# A Helical Minibinder for the Repressor NadR

An arginine near the start of a helix gives this site its most distinctive feature, a positive charge beside a surface of alanine, valine, isoleucine and leucine. The target is the transcription repressor NadR from Lactobacillaceae, and the binder is a 74-residue protein that meets it with two helices and a loop. All structures and effects described here are computed rather than measured, and real binding may differ.

Target sequence: MADNNKRRLELQNLLHASEAPITASHLAHRFGVSRQTIVGDIALLRASGEKIVPTPRGYEYAPAEQHVIKLVCRHFPDQTADEMSLVVNHGGTIKDVEIAHPLYGILVGQLNVSSLADVKSFVTKMQADDGHLLSELTNGIHTHTIMADTAAQIDEIRAALDQAGYLYQ

Starting binder: SPDEDYADAIFNEIISDVMIDLAKMGLIDLKSEKVERSLKKFEMLYPEYEKLILQRTPEGEQEVYNMLVDLMLQ

This is the structural model for those sequences.
């Protein structure tokens, strides 16, 4: 007979690699066990800390946990590099920039800035193309979606931006 | 079937919650042979639990929760 722990490890590996949920029936067939055995195995894995989501479509791993915050900022255009650098130096990623346009509503630009090299690339492109920031349309007011690996990093990023005077309200 | 897939998902949530709750209270050890024996008993009782879950009521789910607590603490 297969060791229960070995079967559960194989279940983890299969679910990690899968791009879609897998039902208990399909897992039962694959491992040559009952549906009830699969339900018990997944329950034990979940109780042990595995981030497996049970749905009527089957079992799947939740997306990797990420800490996300939206911060409303305001600063002059020439402070953009410093703002971005403060975020990435504390381990953050700047996903986007968002403004509330008076006619068009919410406008979003994708950034995906996660390193000082990304900051330099953004500033170089802005200068070379005589580009203008979305926030210039809203008197410097803009929102960033910021991601980090820990809640502590989010706290540090907020504090750094606040201390620099870049947070709005 | 859709009913079985639904019941399997709801069961998984309830059993996981029971194991987590009891482990937090120090009443079970998730690595013990006792938990393995409880899971085997669960398999025998699964048709009864499924009937309660398929009522699709909070009362049916609570009854399954309570039955699983009793099973784990035997």
């Amino acid at each position: 007979m297969a060791d229960n722990n070995k079967r559960r490890l194989e279940l983890q590996n299969l679910l990690h690699a899968s791009e879609a949920p897998i039902t208990a029936s399909h897992l039962a067939h694959r491992f040559g066990v009952s549906r009830q055995t699969i339900v018990g195995d997944i329950a034990l894995l979940r109780a042990s800390g595995e981030k497996i989501v049970p749905t009527p479509r089957g079992y799947e791993y939740a997306p990797a946990e990420q800490h996300v915050i939206k911060l409303v900022c305001r600063h002059f255009p020439d402070q953009t590099a410093d703002e971005m650098s403060l975020v990435v130096n504390h381990g953050g990623t700047i996903k986007d920039v968002e403004i509330a346009h008076p006619l068009y509503g919410i406008l979003v630009g994708q950034l995906n800035v996660s390193s000082l090299a990304d900051v330099k690339s953004f500033v170089t492109k802005m200068q070379a193309d005589d580009g203008h920031l979305l926030s210039e349309l809203t008197n410097g007011i803009h929102t960033h979606t910021i991601m980090a690996d820990t809640a502590a990093q989010i706290d540090e990023i907020r504090a750094a931006l606040d201390q620099a005077g870049y947070l709005y309200q | 079937s859709p009913d079985e897939d639904y019941a399997d998902a709801i069961f998984n949530e309830i059993i996981s919650d029971v194991m987590i709750d009891l482990a937090k209270m120090g009443l079970i050890d998730l690595k013990s042979e006792k938990v393995e024996r409880s899971l085997k008993k669960f398999e025998m009782l699964y048709p009864e639990y499924e009937k309660l879950i398929l009522q699709r009521t909070p009362e049916g789910e609570q009854e399954v929760y309570n039955m699983l607590v009793d099973l784990m603490l035997q």

Binder helix 1 runs from the target's Arg35 past Ala43, Arg46 and Ala47, and also reaches the strand residues Pro54 and Tyr59. Helix 2 lies against the target's Gln36, Thr37 and Val39, with polar contacts to Asn4 and Arg8. Each design makes one replacement in the baseline, the best binder so far, and is compared with it.

## The two helices against the target helix

In the first design, binder Ser16, which touches the target's Arg46 and hydrogen-bonds to it, becomes Phe. Predicted binding is reduced. The ring rests against Arg46 and Ala47 but cannot supply the hydrogen bond, which suggests that a small polar group serves better here than added nonpolar surface. Ser16 stays.

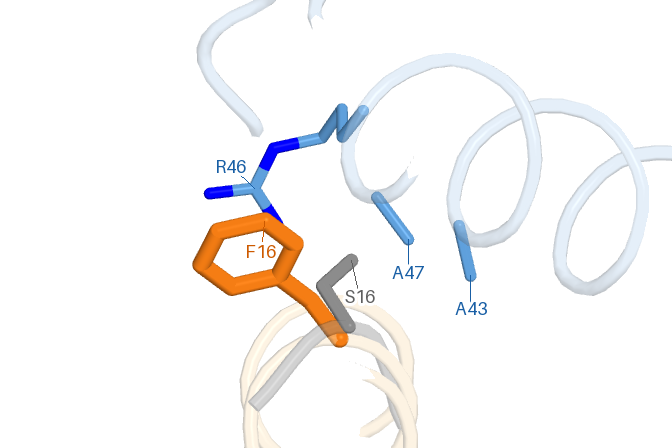
Ser16 to Phe, with the old side chain in gray, the new one in orange, and target residues Ala43, Arg46 and Ala47 in blue. The close-ups each come from a single predicted structure, whose polar contacts are dashed; only those that persist from model to model count as bonds in the text.

On binder helix 2, Tyr46 lies against the target's Gln36. Changing Tyr46 to Gln brings a large predicted loss. The variant cannot be placed reliably on the target, so its contacts are unknown. The broad, rigid ring may provide support that a flexible amide cannot, and the baseline keeps it.

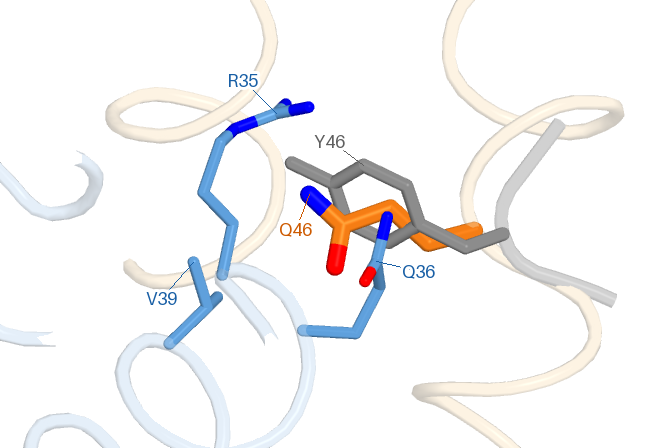
Tyr46 to Gln, with the variant overlaid on the baseline's pose, near target Arg35, Gln36 and Val39.

Met19 to Ile puts a branched side chain where the binder touches the target's Leu44 and Ala47. The replacement is predicted to be neutral and is not kept. Ile19 reaches only Ala47, and nearby contacts shift, with binder Leu30 also leaving Leu44. These contacts with Leu44 appear to be dispensable.

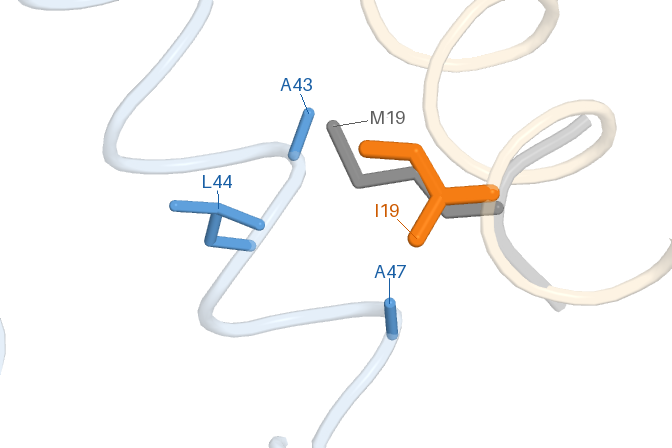
Met19 to Ile beside target Ala43, Leu44 and Ala47.

Binder Ile15 sits against the target's Ala43, and Ile15 to Leu changes its shape without changing its size. The result is a predicted gain, and this design becomes the baseline. Leu15 still touches Ala43, so the differences lie on helix 2: binder Leu39 now meets target Leu44, binder Phe42 moves from target Val39 to Gly40, and binder Glu43 eases away from target Thr37. Leucine branches farther from the backbone and generally suits helices better, which may let both helices settle more favorably.

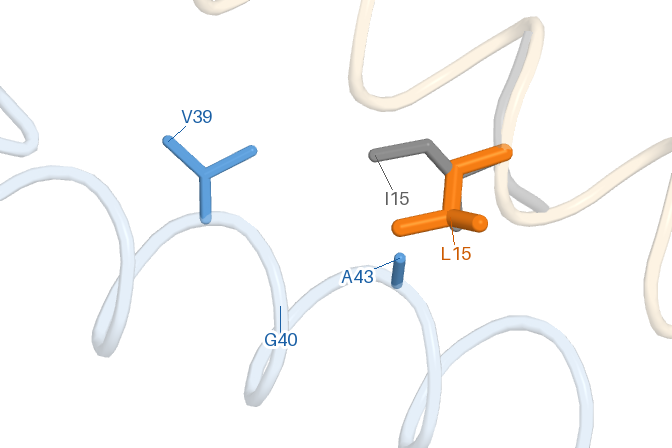
Ile15 to Leu near target Val39, Gly40 and Ala43.

## Along helix 2

In this baseline, binder Glu36 touches the target's Met1, hydrogen-bonds to Asn4 and forms a salt bridge with Arg8. Glu36 to Phe is predicted to be deleterious. The ring contacts Met1 and Leu44 but gives up the polar interactions, and the new packing probably does not repay that cost. Glu36 is retained.

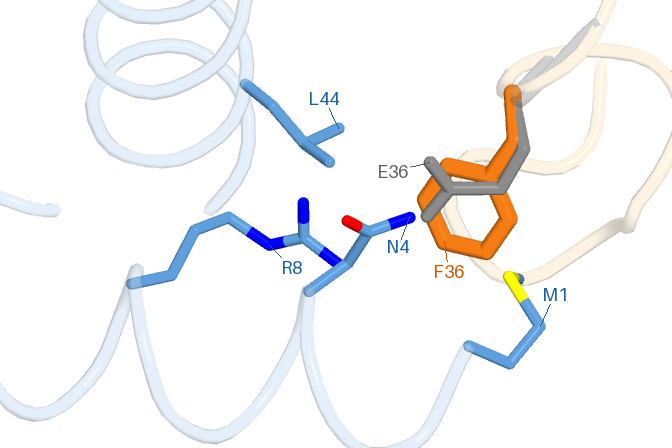
Glu36 to Phe with target Met1, Asn4, Arg8 and Leu44.

Phe42 to Thr removes a binder ring that lies over the target's Gln36 and Gly40. Predicted binding is essentially unchanged, and the baseline stands. Thr42 makes no consistent contact with the target, so the ring seems to contribute little despite its place in the interface.

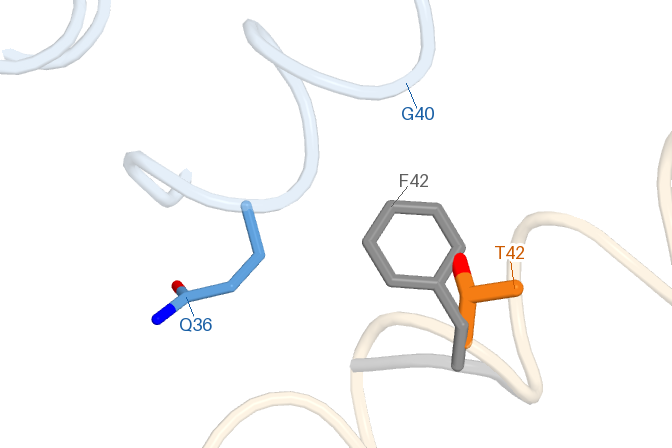
Phe42 to Thr opposite target Gln36 and Gly40.

## Helix 1 and the surface around Arg46

Binder Asn12 sits between the target's helix and strands, among Ile42, Ala43, Pro54 and Tyr59, with hydrogen bonds to Arg46 and the backbone of Val39. The next design changes Asn12 to Trp. Predicted binding is sharply reduced, and the design is set aside. The indole touches more of the target, including Ile52 and Val53, and hydrogen-bonds to the backbone of Ile42. However, binder Ala9 loses target Pro54, and binder Leu39 loses target Leu44. The bulky ring probably disturbs the surrounding fit, so more contacts at one position need not make a better interface.

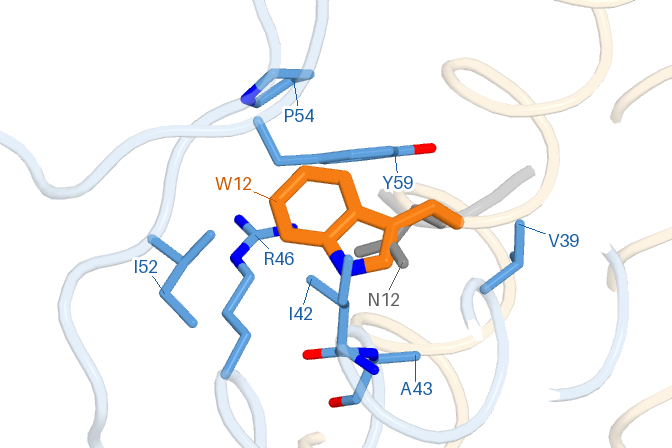
Asn12 to Trp among target Val39, Ile42, Ala43, Arg46, Ile52, Pro54 and Tyr59.

Binder Met19 now touches the target's Ala43, Leu44 and Ala47. Met19 to Leu yields neither a predicted gain nor a loss, so methionine remains. Leucine covers the same residues, although some neighboring contacts rearrange. Together with the isoleucine result, this suggests that the patch accepts various nonpolar side chains of similar size.

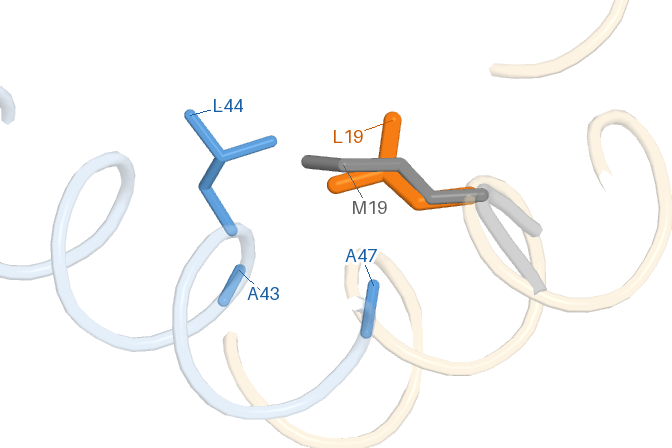
Met19 to Leu against target Ala43, Leu44 and Ala47.

Glu13 to Asn shortens and neutralizes a binder side chain that rests on the target's Pro54. The predicted effect is neutral, and the replacement is not carried forward. Asn13 exchanges the proline contact for a hydrogen bond to Arg46. The two interactions may be of similar value, or neither may matter much.

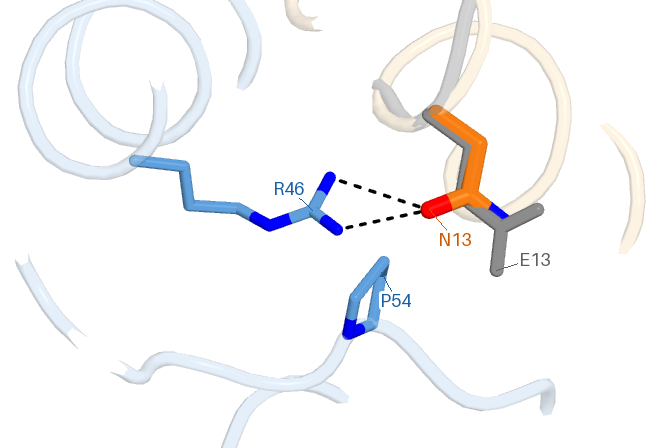
Glu13 to Asn near target Arg46 and Pro54.

Asn12 to Thr returns to the binder residue that hydrogen-bonds to the target's Val39 backbone and Arg46. Predicted binding is improved, and Thr12 joins Leu15 in the baseline. Threonine keeps the contacts with Ile42, Ala43, Pro54 and Tyr59, and hydrogen-bonds to Tyr59 in place of the old partners. Packing shifts nearby: binder Phe42 and Tyr46 now reach target Val39, while binder Phe11 leaves it. Considered alongside tryptophan, the result points to a confined, partly nonpolar pocket that suits threonine's compact pairing of methyl and hydroxyl groups.

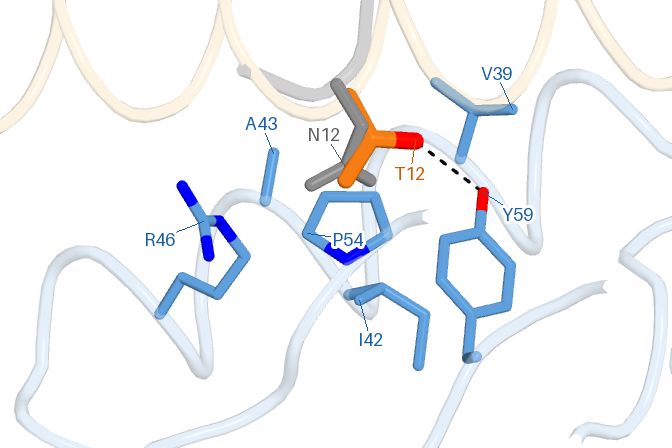
Asn12 to Thr among target Val39, Ile42, Ala43, Arg46, Pro54 and Tyr59.

Binder Ser16 touches the target's Ala43 and hydrogen-bonds to Arg46, and Ser16 to Asp introduces a negative charge there. A predicted loss follows, so serine stays. Asp16 forms a salt bridge with Arg46 and a hydrogen bond to the Ala47 backbone, contacts that do not explain the outcome. Stripping water from the carboxylate may cost more than they return. A preference for a small, uncharged polar group would account for both Asp and Phe.

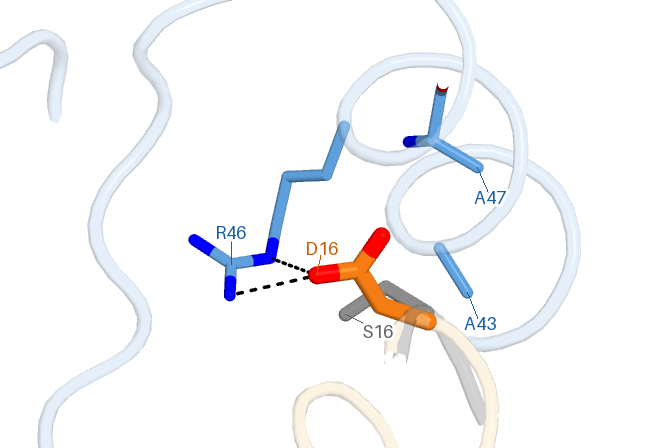
Ser16 to Asp beside target Ala43, Arg46 and Ala47.

## The ends of the target helix

Binder Glu4 forms a salt bridge with the target's Arg35. Shortening Glu4 to Asp leaves predicted binding about the same, and the baseline is kept. Asp4 preserves the bridge, although binder Glu50 loses its own to Arg35 and binder Tyr46 loses touch with target Val39. Either acidic side chain seems able to reach the flexible arginine.

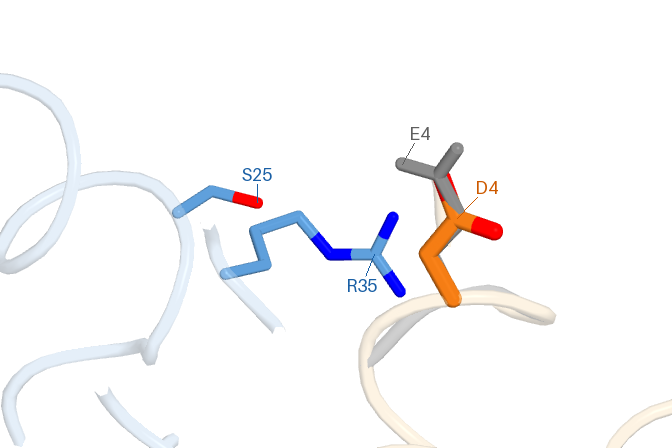
Glu4 to Asp near target Ser25 and Arg35.

Binder Glu43 lies against the target's Gln36 and Thr37 and hydrogen-bonds to the latter. Glu43 to Ser is predicted to be neutral and is not adopted. Serine only grazes these residues, while binder Leu39 gains a contact with target Gly40. The original hydrogen bond may offer little advantage over bonding to water.

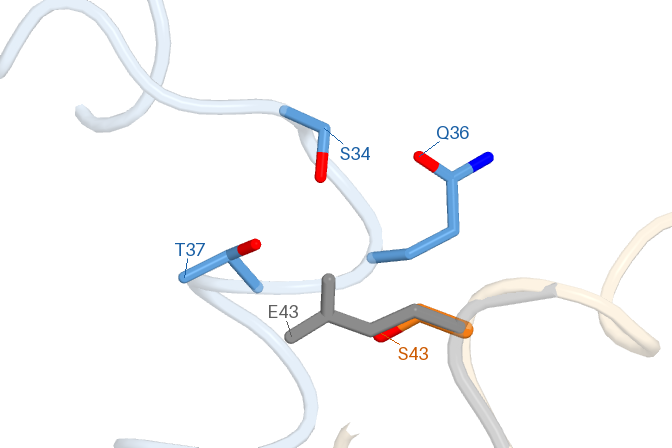
Glu43 to Ser with target Ser34, Gln36 and Thr37.

Glu43 to Tyr places a larger side chain at the same binder position, facing the target's Gln36 and Thr37. There is no clear predicted change, and Glu43 remains. Tyrosine touches both residues without the hydrogen bond. Since small, acidic and aromatic side chains fare alike, the position appears permissive.

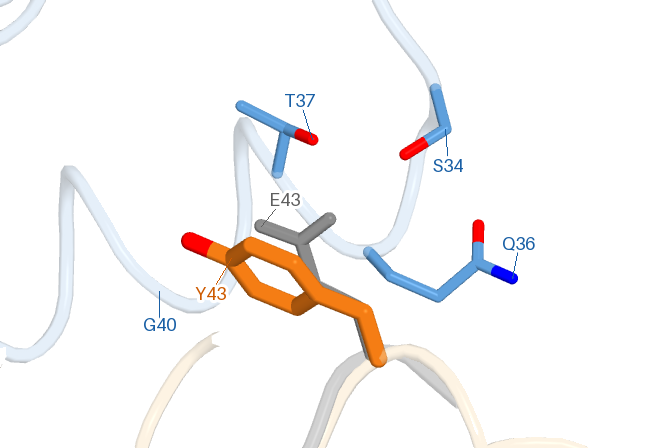
Glu43 to Tyr with target Ser34, Gln36, Thr37 and Gly40.

At the other end of the target helix, Ala47 contacts binder Ile20. With Ile20 changed to Leu, predicted binding is effectively unchanged, and isoleucine is kept. Leu20 makes the same contact and nothing else shifts, so branching probably matters less here than at position 15.

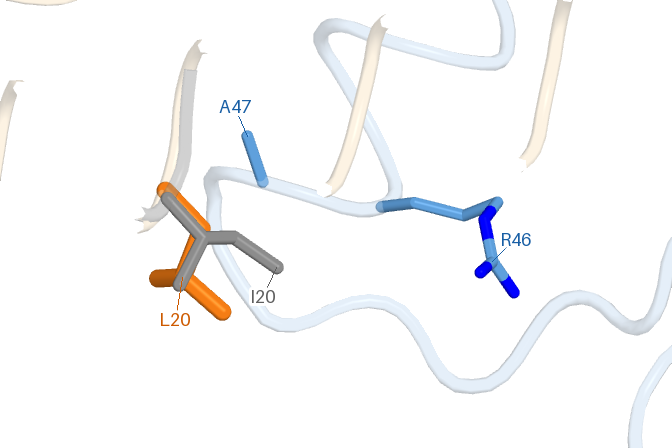
Ile20 to Leu near target Arg46 and Ala47.

## The interface as a whole

The best design carries Ile15 to Leu and Asn12 to Thr. It shows a large predicted gain over the starting binder, and its interface is modelled with confidence.

Final binder: SPDEDYADAIFTEILSDVMIDLAKMGLIDLKSEKVERSLKKFEMLYPEYEKLILQRTPEGEQEVYNMLVDLMLQ

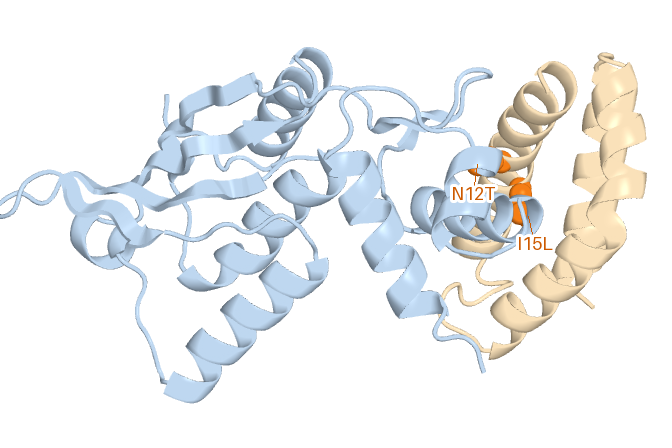
The final complex, with the target in pale blue, the binder in pale orange, and the replaced side chains Thr12 and Leu15 as orange spheres.

The predictions favor a closely fitting center on binder helix 1. This means compact threonine at position 12 in the pocket by target Tyr59, leucine at 15 against target Ala43, and small, uncharged serine at 16 beside target Arg46. On helix 2, they favor keeping aromatic Tyr46 against target Gln36 and acidic Glu36 near target Asn4 and Arg8. Binder Glu4, Asp8 and Glu50 complement the target's Arg35, although no design tests the removal of these charges.

Binder positions 13, 42 and 43 tolerate the replacements tried, position 4 accepts either acid, and positions 19 and 20 accept similar nonpolar side chains. The predictions argue against bulky rings at 12 or 16, a negative charge at 16, exchanging the acid at 36 for a nonpolar ring, and replacing the ring at 46 with a flexible amide.